# Nanobody substitutions against a bacterial ACT domain-containing protein

Target, a bacterial ACT domain-containing protein: MAYRVRKVNYCKMTVSSRAGQAEKVLRVIEEAGIDMYAFSGFPTKAGKSQVDFVSDDTAAIKRLAKKSSWRLSNTKKAFLVQGNDQIGAIHKIFKKLADEKINVTAADAVAASGGRYGMILWVKPKVYNRAARVLKAK

Starting nanobody, numbered sequentially along its chain: EVQLVESGGGLVQAGGSLRLSCAASGSTFSNNAVGWYRQAPGKQRVVVASIYLGGFLLYSNSVKGRFTISRDNAKNTVYLQMNSLKPEDTAVYYCWLILLSDAQYWGQGTQVTVSS

The predicted pose of the binder on its target:
């Protein structure tokens, strides 16, 4: 019942916060046949939301973004936590990071394949490699 | 002996609100991981809202913006404020506690039923 921490890539972009805008973006990706670990959206400021595309194949997402005239960020890094014991696994991760004085900038629960829990975990770029070693991320 | 006792469940119409409470004895919620999960009949348990070490809050996507977890360390109580309730929120709600030693505890649960 172990959990896994993986190094993952993501790209982000800003969309309008109007109802259905993030859903429209997701639809375009699905119609293009691009698999992702996660697609996440959250508001950032009045009338705007950020969507994140978490995938091992950010090149495919970048090609679709160019074709669709989307303003996509450069490739960025995060962690994907997956497992069956969400409560215990996340507690241990936060404890390990706290012991090493590594701040979590954000975390978001995401759907994982097979009905397992998933969480995307963000840290500042300066501490990413150290966090990866602490978490034994692969 | 650590005991967790949930209260505040009941029957409510869709769109309504409930506030669940969880009181702890034998240990404290302060500086520990605490949260809520729910289980609907025939379904697996789903974590709903959590406070992890350092006060970091995590919600499932299905409840973000509608539910708020909070902790009152003086009363040794954790709350779940549930707004804009939907029939799919119908479940038994359990609070949980994980000590720094990794020992895990759960309450007996409180039923929440949301009618259409």
């Amino acid at each position: 019942m172990a959990y896994r921490v993986r190094k993952v890539n993501y790209c982000k972009m800003t969309v309008s916060s109007r109802a259905g805008q993030a859903e429209k973006v997701l639809r375009v990706i699905e119609e293009a046949g691009i698999d992702m670990y996660a697609f996440s959206g959250f508001p950032t400021k009045a009338g705007k939301s950020q969507v994140d595309f978490v995938s091992d194949d950010t090149a495919a997402i970048k090609r679709l973004a160019k074709k669709s005239s989307w303003r996509l960020s450069n490739t960025k890094k995060a962690f994907l936590v997956q497992g069956n014991d969400q409560i215990g696994a996340i507690h241990k991760i936060f404890k390990k990071l706290a012991d090493e004085k590594i701040n979590v900038t954000a975390a978001d629960a995401v759907a994982a394949s097979g009905g397992r829990y998933g969480m995307i975990l963000w840290v500042k770029p300066k501490v990413y490699n150290r966090a990866a070693r602490v978490l034994k991320a692969k | 002996e650590v005991q967790l006792v949930e209260s505040g469940g009941g029957l409510v119409q869709a769109g309504g609100s409930l506030r669940l409470s969880c009181a702890a004895s034998g240990s404290t919620f302060s500086n520990n991981a605490v949260g809520w999960y729910r289980q609907a009949p025939g379904k697996q348990r789903v974590v709903v809202a959590s406070i992890y070490l350092g006060g970091f809050l995590l919600y499932s996507n299905s409840v973000k913006g509608r539910f708020t977890i909070s902790r009152d360390n003086a009363k040794n109580t954790v709350y779940l404020q549930m707004n804009s309730l939907k029939p799919e929120d119908t479940a038994v709600y359990y609070c949980w506690l994980i000590l720094l030693s990794d020992a895990q505890y759960w309450g007996q649960g409180t039923q929440v039923t949301v009618s259409s």

All structures and binding effects described here come from computation rather than measurement.

## Design 1

What happens when the nanobody takes A33T, Y59I and I98N together? Ala33 in CDR1 rests against target His91, Tyr59 in CDR2 grazes target Ala109, and Ile98 in CDR3 lies on target Ile87 and His91.

Prediction: This is a much poorer predicted binder, so the starting nanobody remains the current lead. No reliable pose emerges. Placing polar asparagine against hydrophobic Ile87 may be costly, but the three effects cannot be separated.

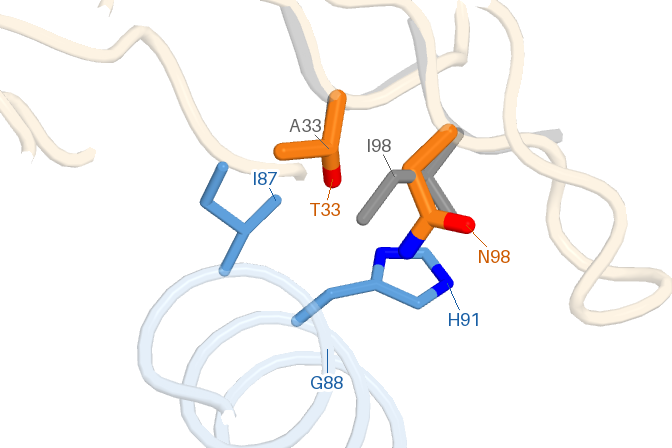
I98N and A33T, laid onto the earlier pose near target Ile87 and His91, with old side chains gray, new ones orange and target residues blue. Throughout, dashed lines are the polar contacts of just the one model drawn; a bond that most other predictions lack is treated as absent in the text.

## Design 2

How does D102E fare? Asp102 in CDR3 forms a hydrogen bond with target His91 and a salt bridge with target Lys95.

Prediction: The variant is a poorer predicted binder, and its placement is uncertain. Glutamate keeps the charge but adds a carbon, which suggests that reaching both partners depends on aspartate's shorter length.

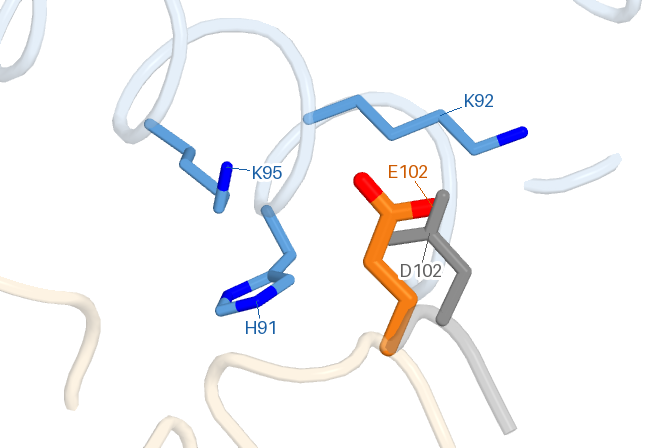
D102E beside target His91, Lys92 and Lys95.

## Design 3

What does L58G do? Leu58 in CDR2 sits against Ala107 and Asp108 on a target strand.

Prediction: Removing this side chain gives a far poorer predicted binder with no dependable pose. Glycine probably leaves a gap at the interface and may also loosen the nanobody's backbone.

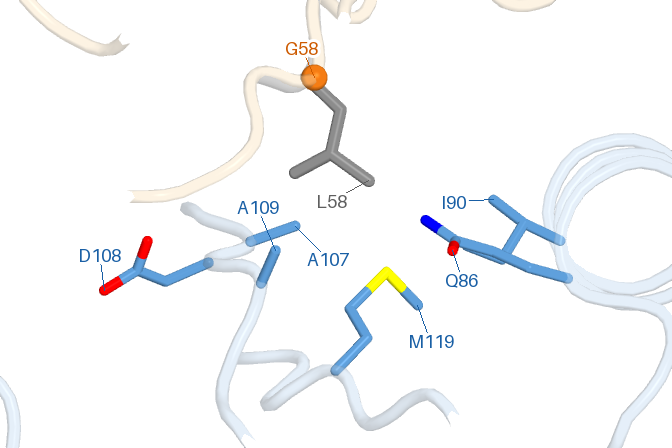
L58G, laid onto the earlier pose near target Ala107, Asp108 and Met119.

## Design 4

What follows from combining Y52L, L58D and I98F? Tyr52 in CDR2 meets Ile90, His91 and Phe94 on a target helix. Leu58 touches target Ala107 and Asp108, while Ile98 covers target Ile87 and His91.

Prediction: The combination is a much poorer predicted binder and cannot be placed with confidence. The new aspartate may repel target Asp108, and phenylalanine may crowd the helix, though neither is tested alone.

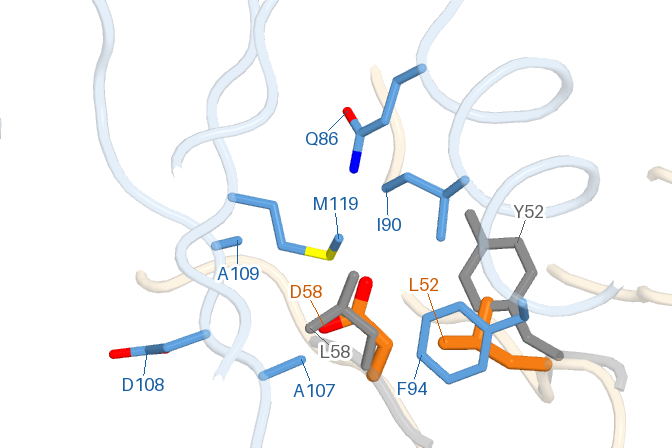
L58D and Y52L, laid onto the earlier pose near target Ile90, Phe94 and Asp108.

## Design 5

How does Q104R compare with the current lead? Gln104 in CDR3 only brushes target Asp85 and Gly88.

Prediction: This design is a better predicted binder and becomes the current lead. Arg104 forms a salt bridge with target Asp85. Its long, positively charged side chain plausibly makes fuller use of this loop than glutamine does.

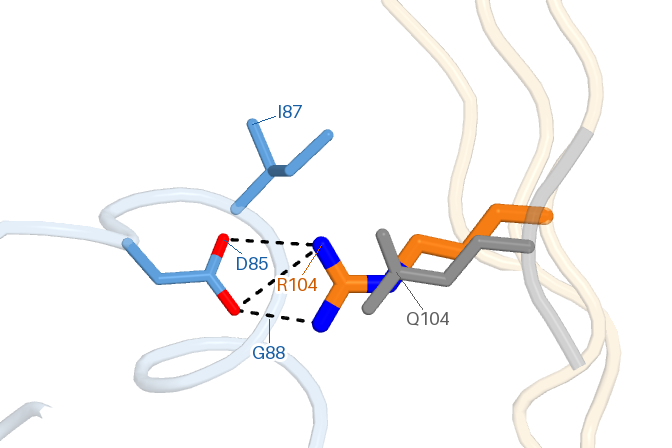
Q104R near target Asp85, Ile87 and Gly88.

## Design 6

With Arg104 in place, what do F29I, L53V and L100Y bring? Phe29 in CDR1 has no steady target contact. Leu53 in CDR2 leans on target Phe94 and Lys95, and Leu100 in CDR3 hydrogen-bonds to that lysine through its backbone.

Prediction: Together they make a better predicted binder, and all three carry forward. Ile29 still makes no lasting contact, and Val53 keeps leucine's partners. Tyr100 retains the backbone bond, lies against target Lys95 and adds a hydrogen bond to target Asp99. A ring suits lysine's hydrocarbon stem and a hydroxyl suits a carboxylate, so tyrosine is a plausible, though unproven, source of the gain.

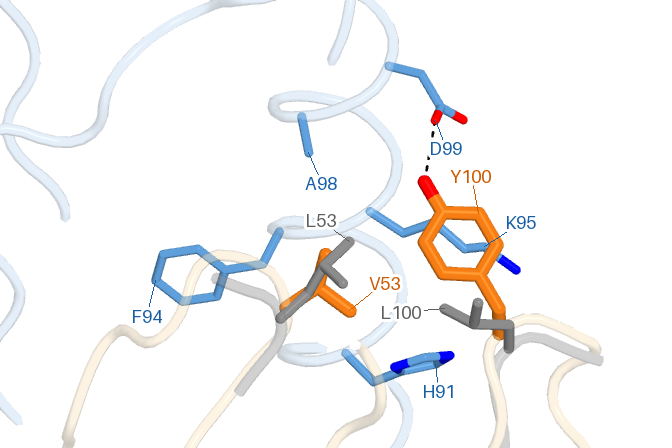
L53V and L100Y beside target Phe94, Lys95 and Asp99.

## Design 7

What is the effect of A33T, Y52Q and A103T? Ala33 touches target His91, and Tyr52 spans target Ile90, His91 and Phe94. Ala103 in CDR3 makes no consistent target contact.

Prediction: The result is a better predicted binder, which takes over as the current lead. Thr33 keeps its contact with target His91 and adds a hydrogen bond. Gln52 gives up that histidine but stays on Ile90 and Phe94, while Thr103 finds no steady partner. Nanobody Leu58 also trades target Ala107 and Asp108 for Phe94.

Threonine and the slimmer glutamine may fit this helix well as a pair. A33T also appears in design 1, so that loss does not mean threonine is unsuitable here.

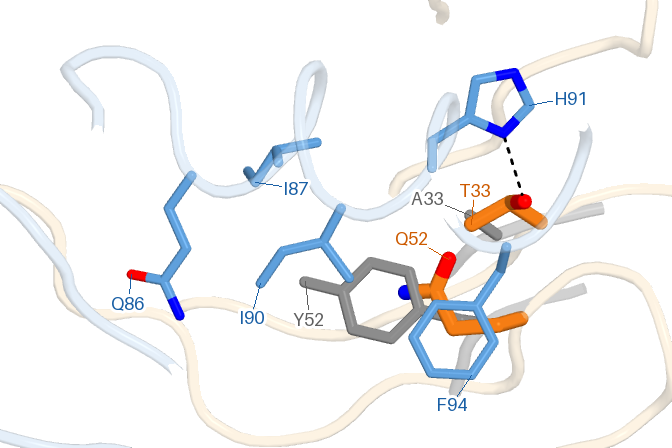
Y52Q and A33T near target Ile90, His91 and Phe94.

## Design 8

What if T33A, Q52Y and Y100L restore three starting residues? In the current lead, Thr33 hydrogen-bonds to target His91 and Gln52 contacts target Ile90 and Phe94. Tyr100 engages target Lys95 and Asp99.

Prediction: Reverting them yields a far poorer predicted binder. Ala33 loses the hydrogen bond to His91, although Tyr52 touches that residue again. Leu100 keeps its hold on Lys95 but loses Asp99. Nanobody Leu58 returns to target Ala107, leaving Phe94 and Met119, another of its contacts in the current lead. The lost hydrogen bonds and altered packing probably matter collectively.

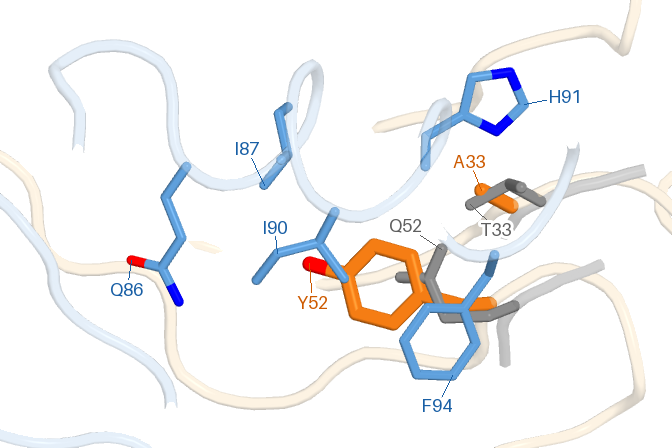
Q52Y and T33A near target Ile90, His91 and Phe94.

## Design 9

How do Q52F, Y100L and R104E perform together? Gln52 rests on target Ile90 and Phe94, Tyr100 bonds to target Lys95 and Asp99, and Arg104 pairs with target Asp85.

Prediction: This set is a much poorer predicted binder, with no trustworthy pose. Glutamate would bring a like charge toward Asp85, leucine cannot supply tyrosine's hydroxyl, and phenylalanine returns a bulky ring to position 52. Any of these could contribute.

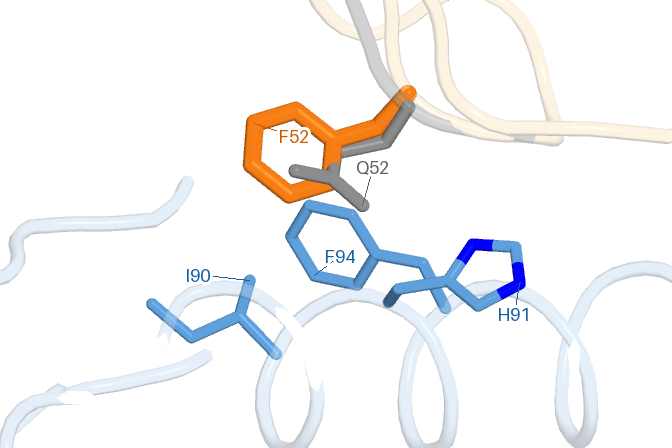
Q52F beside target Ile90, His91 and Phe94.

## Design 10

What comes of T33H, L58F and Y100M? Thr33 bonds to target His91, Leu58 nestles against target Phe94 and Met119, and Tyr100 lies along target Lys95 and Asp99.

Prediction: Here the nanobody is a far poorer predicted binder, and its orientation is unresolved. Rings at positions 33 and 58 may be too large, while methionine lacks a hydroxyl for target Asp99.

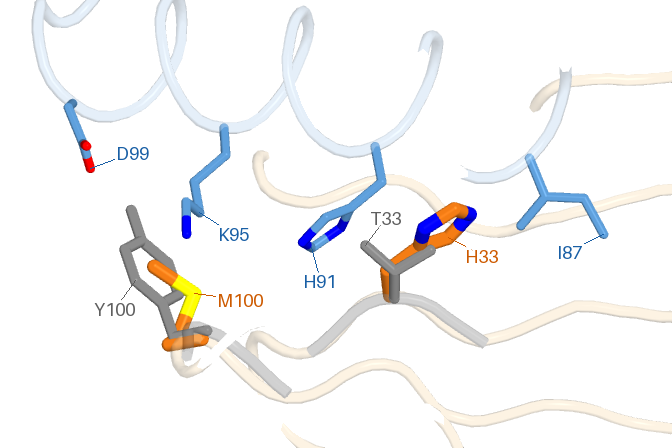
Y100M and T33H near target His91, Lys95 and Asp99.

## Design 11

Where do F56Q, I98L and Y100D take the design? Phe56 in CDR2 covers target Phe94, Val104, Ala106 and Ala107. Ile98 contacts target Ile87 and His91, and Tyr100 reaches target Lys95 and Asp99.

Prediction: They produce a much poorer predicted binder without a convincing pose. Glutamine seems ill suited to the nonpolar patch under Phe56, and the new aspartate could repel target Asp99. The effect of leucine's different branching is unknown.

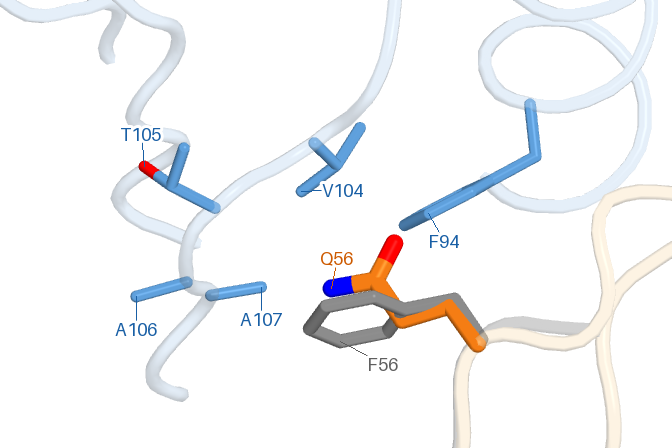
F56Q, laid onto the earlier pose near target Phe94, Val104, Ala106 and Ala107.

## Design 12

What does R104L do on its own? Nanobody Arg104 makes a salt bridge with target Asp85.

Prediction: The variant is about as good a predicted binder as the current lead, which stays in place with Arg104. Leu104 loses the salt bridge and only skims target Ile87. The charge pair therefore seems dispensable in this background, and the contacts do not fully explain why arginine helps in design 5.

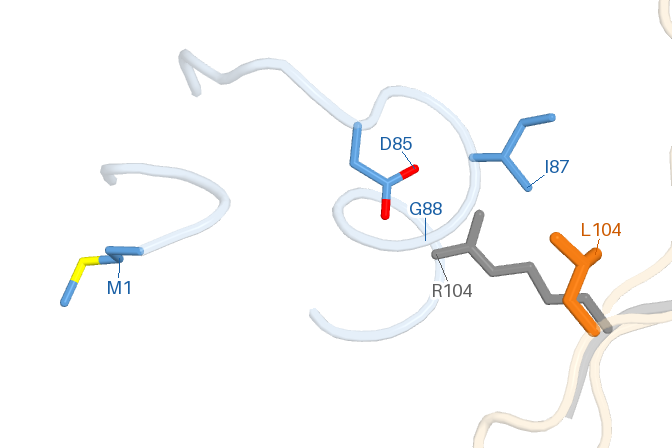
R104L near target Asp85, Ile87 and Gly88.

## Design 13

How does the nanobody respond to G54F, I98R and L99D? Gly54 in CDR2 is in faint contact with target Ala98. Ile98 sits on target Ile87 and His91, and Leu99 in CDR3 just reaches that histidine.

Prediction: It becomes a far poorer predicted binder, with no clear binding position. Arginine would put a charge against hydrophobic Ile87. A ring in place of glycine, or a charge in place of Leu99, could also distort the nanobody's loops.

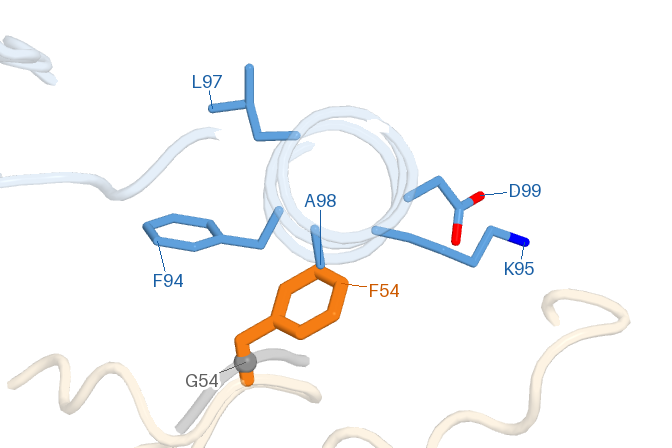
G54F, laid onto the earlier pose near target Lys95, Ala98 and Asp99.

## Design 14

What results from T33N, L58R and I98V? Thr33 hydrogen-bonds to target His91, Leu58 meets target Phe94 and Met119, and Ile98 presses against target Ile87 and His91.

Prediction: A much poorer predicted binder results, and its pose is unreliable. Charged arginine is a likely mismatch for the nonpolar Phe94 and Met119. Asparagine's different geometry and valine's shorter reach may add to the loss.

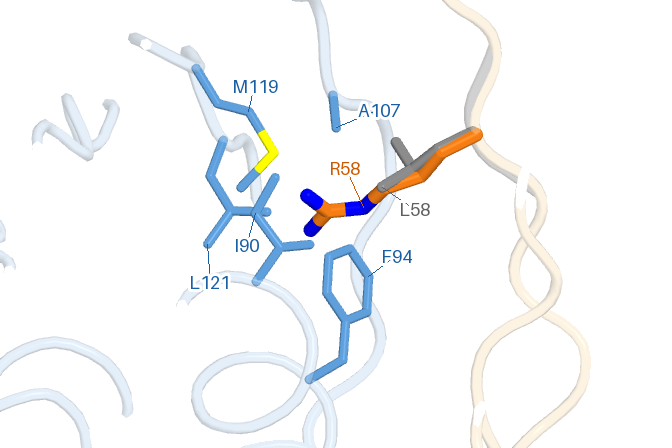
L58R, laid onto the earlier pose near target Phe94, Ala107 and Met119.

## Design 15

How do G54R, Y100F and D102S compare? Gly54 lies at the edge of target Ala98, and Tyr100 bonds to target Lys95 and Asp99. Asp102 hydrogen-bonds to target His91, touches Lys92 and pairs with Lys95.

Prediction: Compared with the current lead, this is a far poorer predicted binder that lacks a settled pose. Phenylalanine has no hydroxyl for Asp99, and serine has no charge for Lys95. Arginine also adds positive charge near that lysine, so several causes are possible.

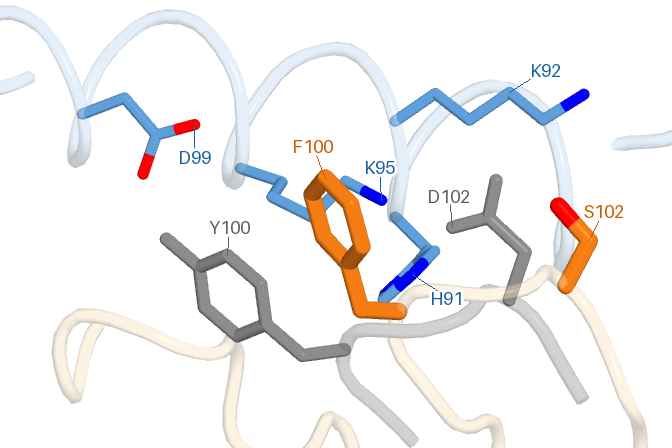
D102S and Y100F near target His91, Lys95 and Asp99.

## The best design and what the target favors

Design 7 is the best overall, carrying F29I, A33T, Y52Q, L53V, L100Y, A103T and Q104R. It is a far better predicted binder than the starting nanobody, although confidence in its interface is only moderate.

Its sequence: EVQLVESGGGLVQAGGSLRLSCAASGSTISNNTVGWYRQAPGKQRVVVASIQVGGFLLYSNSVKGRFTISRDNAKNTVYLQMNSLKPEDTAVYYCWLILYSDTRYWGQGTQVTVSS

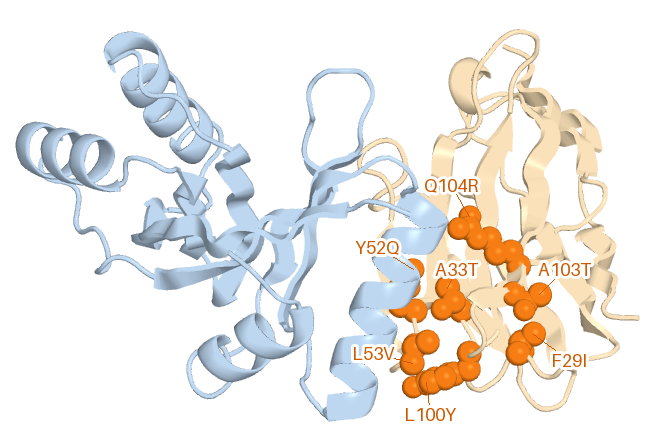
The whole final complex, with the target pale blue, the nanobody pale orange and side chains that differ from the start as orange spheres.

The predictions favor hydrophobic cover for the target's helix and neighboring strands. Nanobody Val47, Trp96 and Ile98 gather around target Ile87, Phe56 and Leu58 meet target Phe94 and the strand surface, and Val53 rests on target Lys95 and Ala98. Leu58 has the most direct support, since removing its side chain alone causes a large predicted loss.

Along the helix, the predictions favor polar groups of the right reach. Nanobody Thr33 and Asp102 bond to target His91, Asp102 pairs with target Lys95, and Tyr100 bonds to target Asp99, with Gln52 fitting against target Ile90 and Phe94. Evidence for Thr33, Gln52 and Tyr100 comes only from combined substitutions. Elsewhere, nanobody Lys64 pairs with target Asp108, and position 104 accepts arginine or leucine about equally.

The predictions argue against glycine at nanobody position 58 and against lengthening Asp102 to glutamate. More tentatively, they discourage replacing Ile98 or Tyr100, adding bulk at Gly54, putting polar or charged side chains at positions 56 and 58, and bringing acidic groups toward target Asp85, Asp99 or Asp108.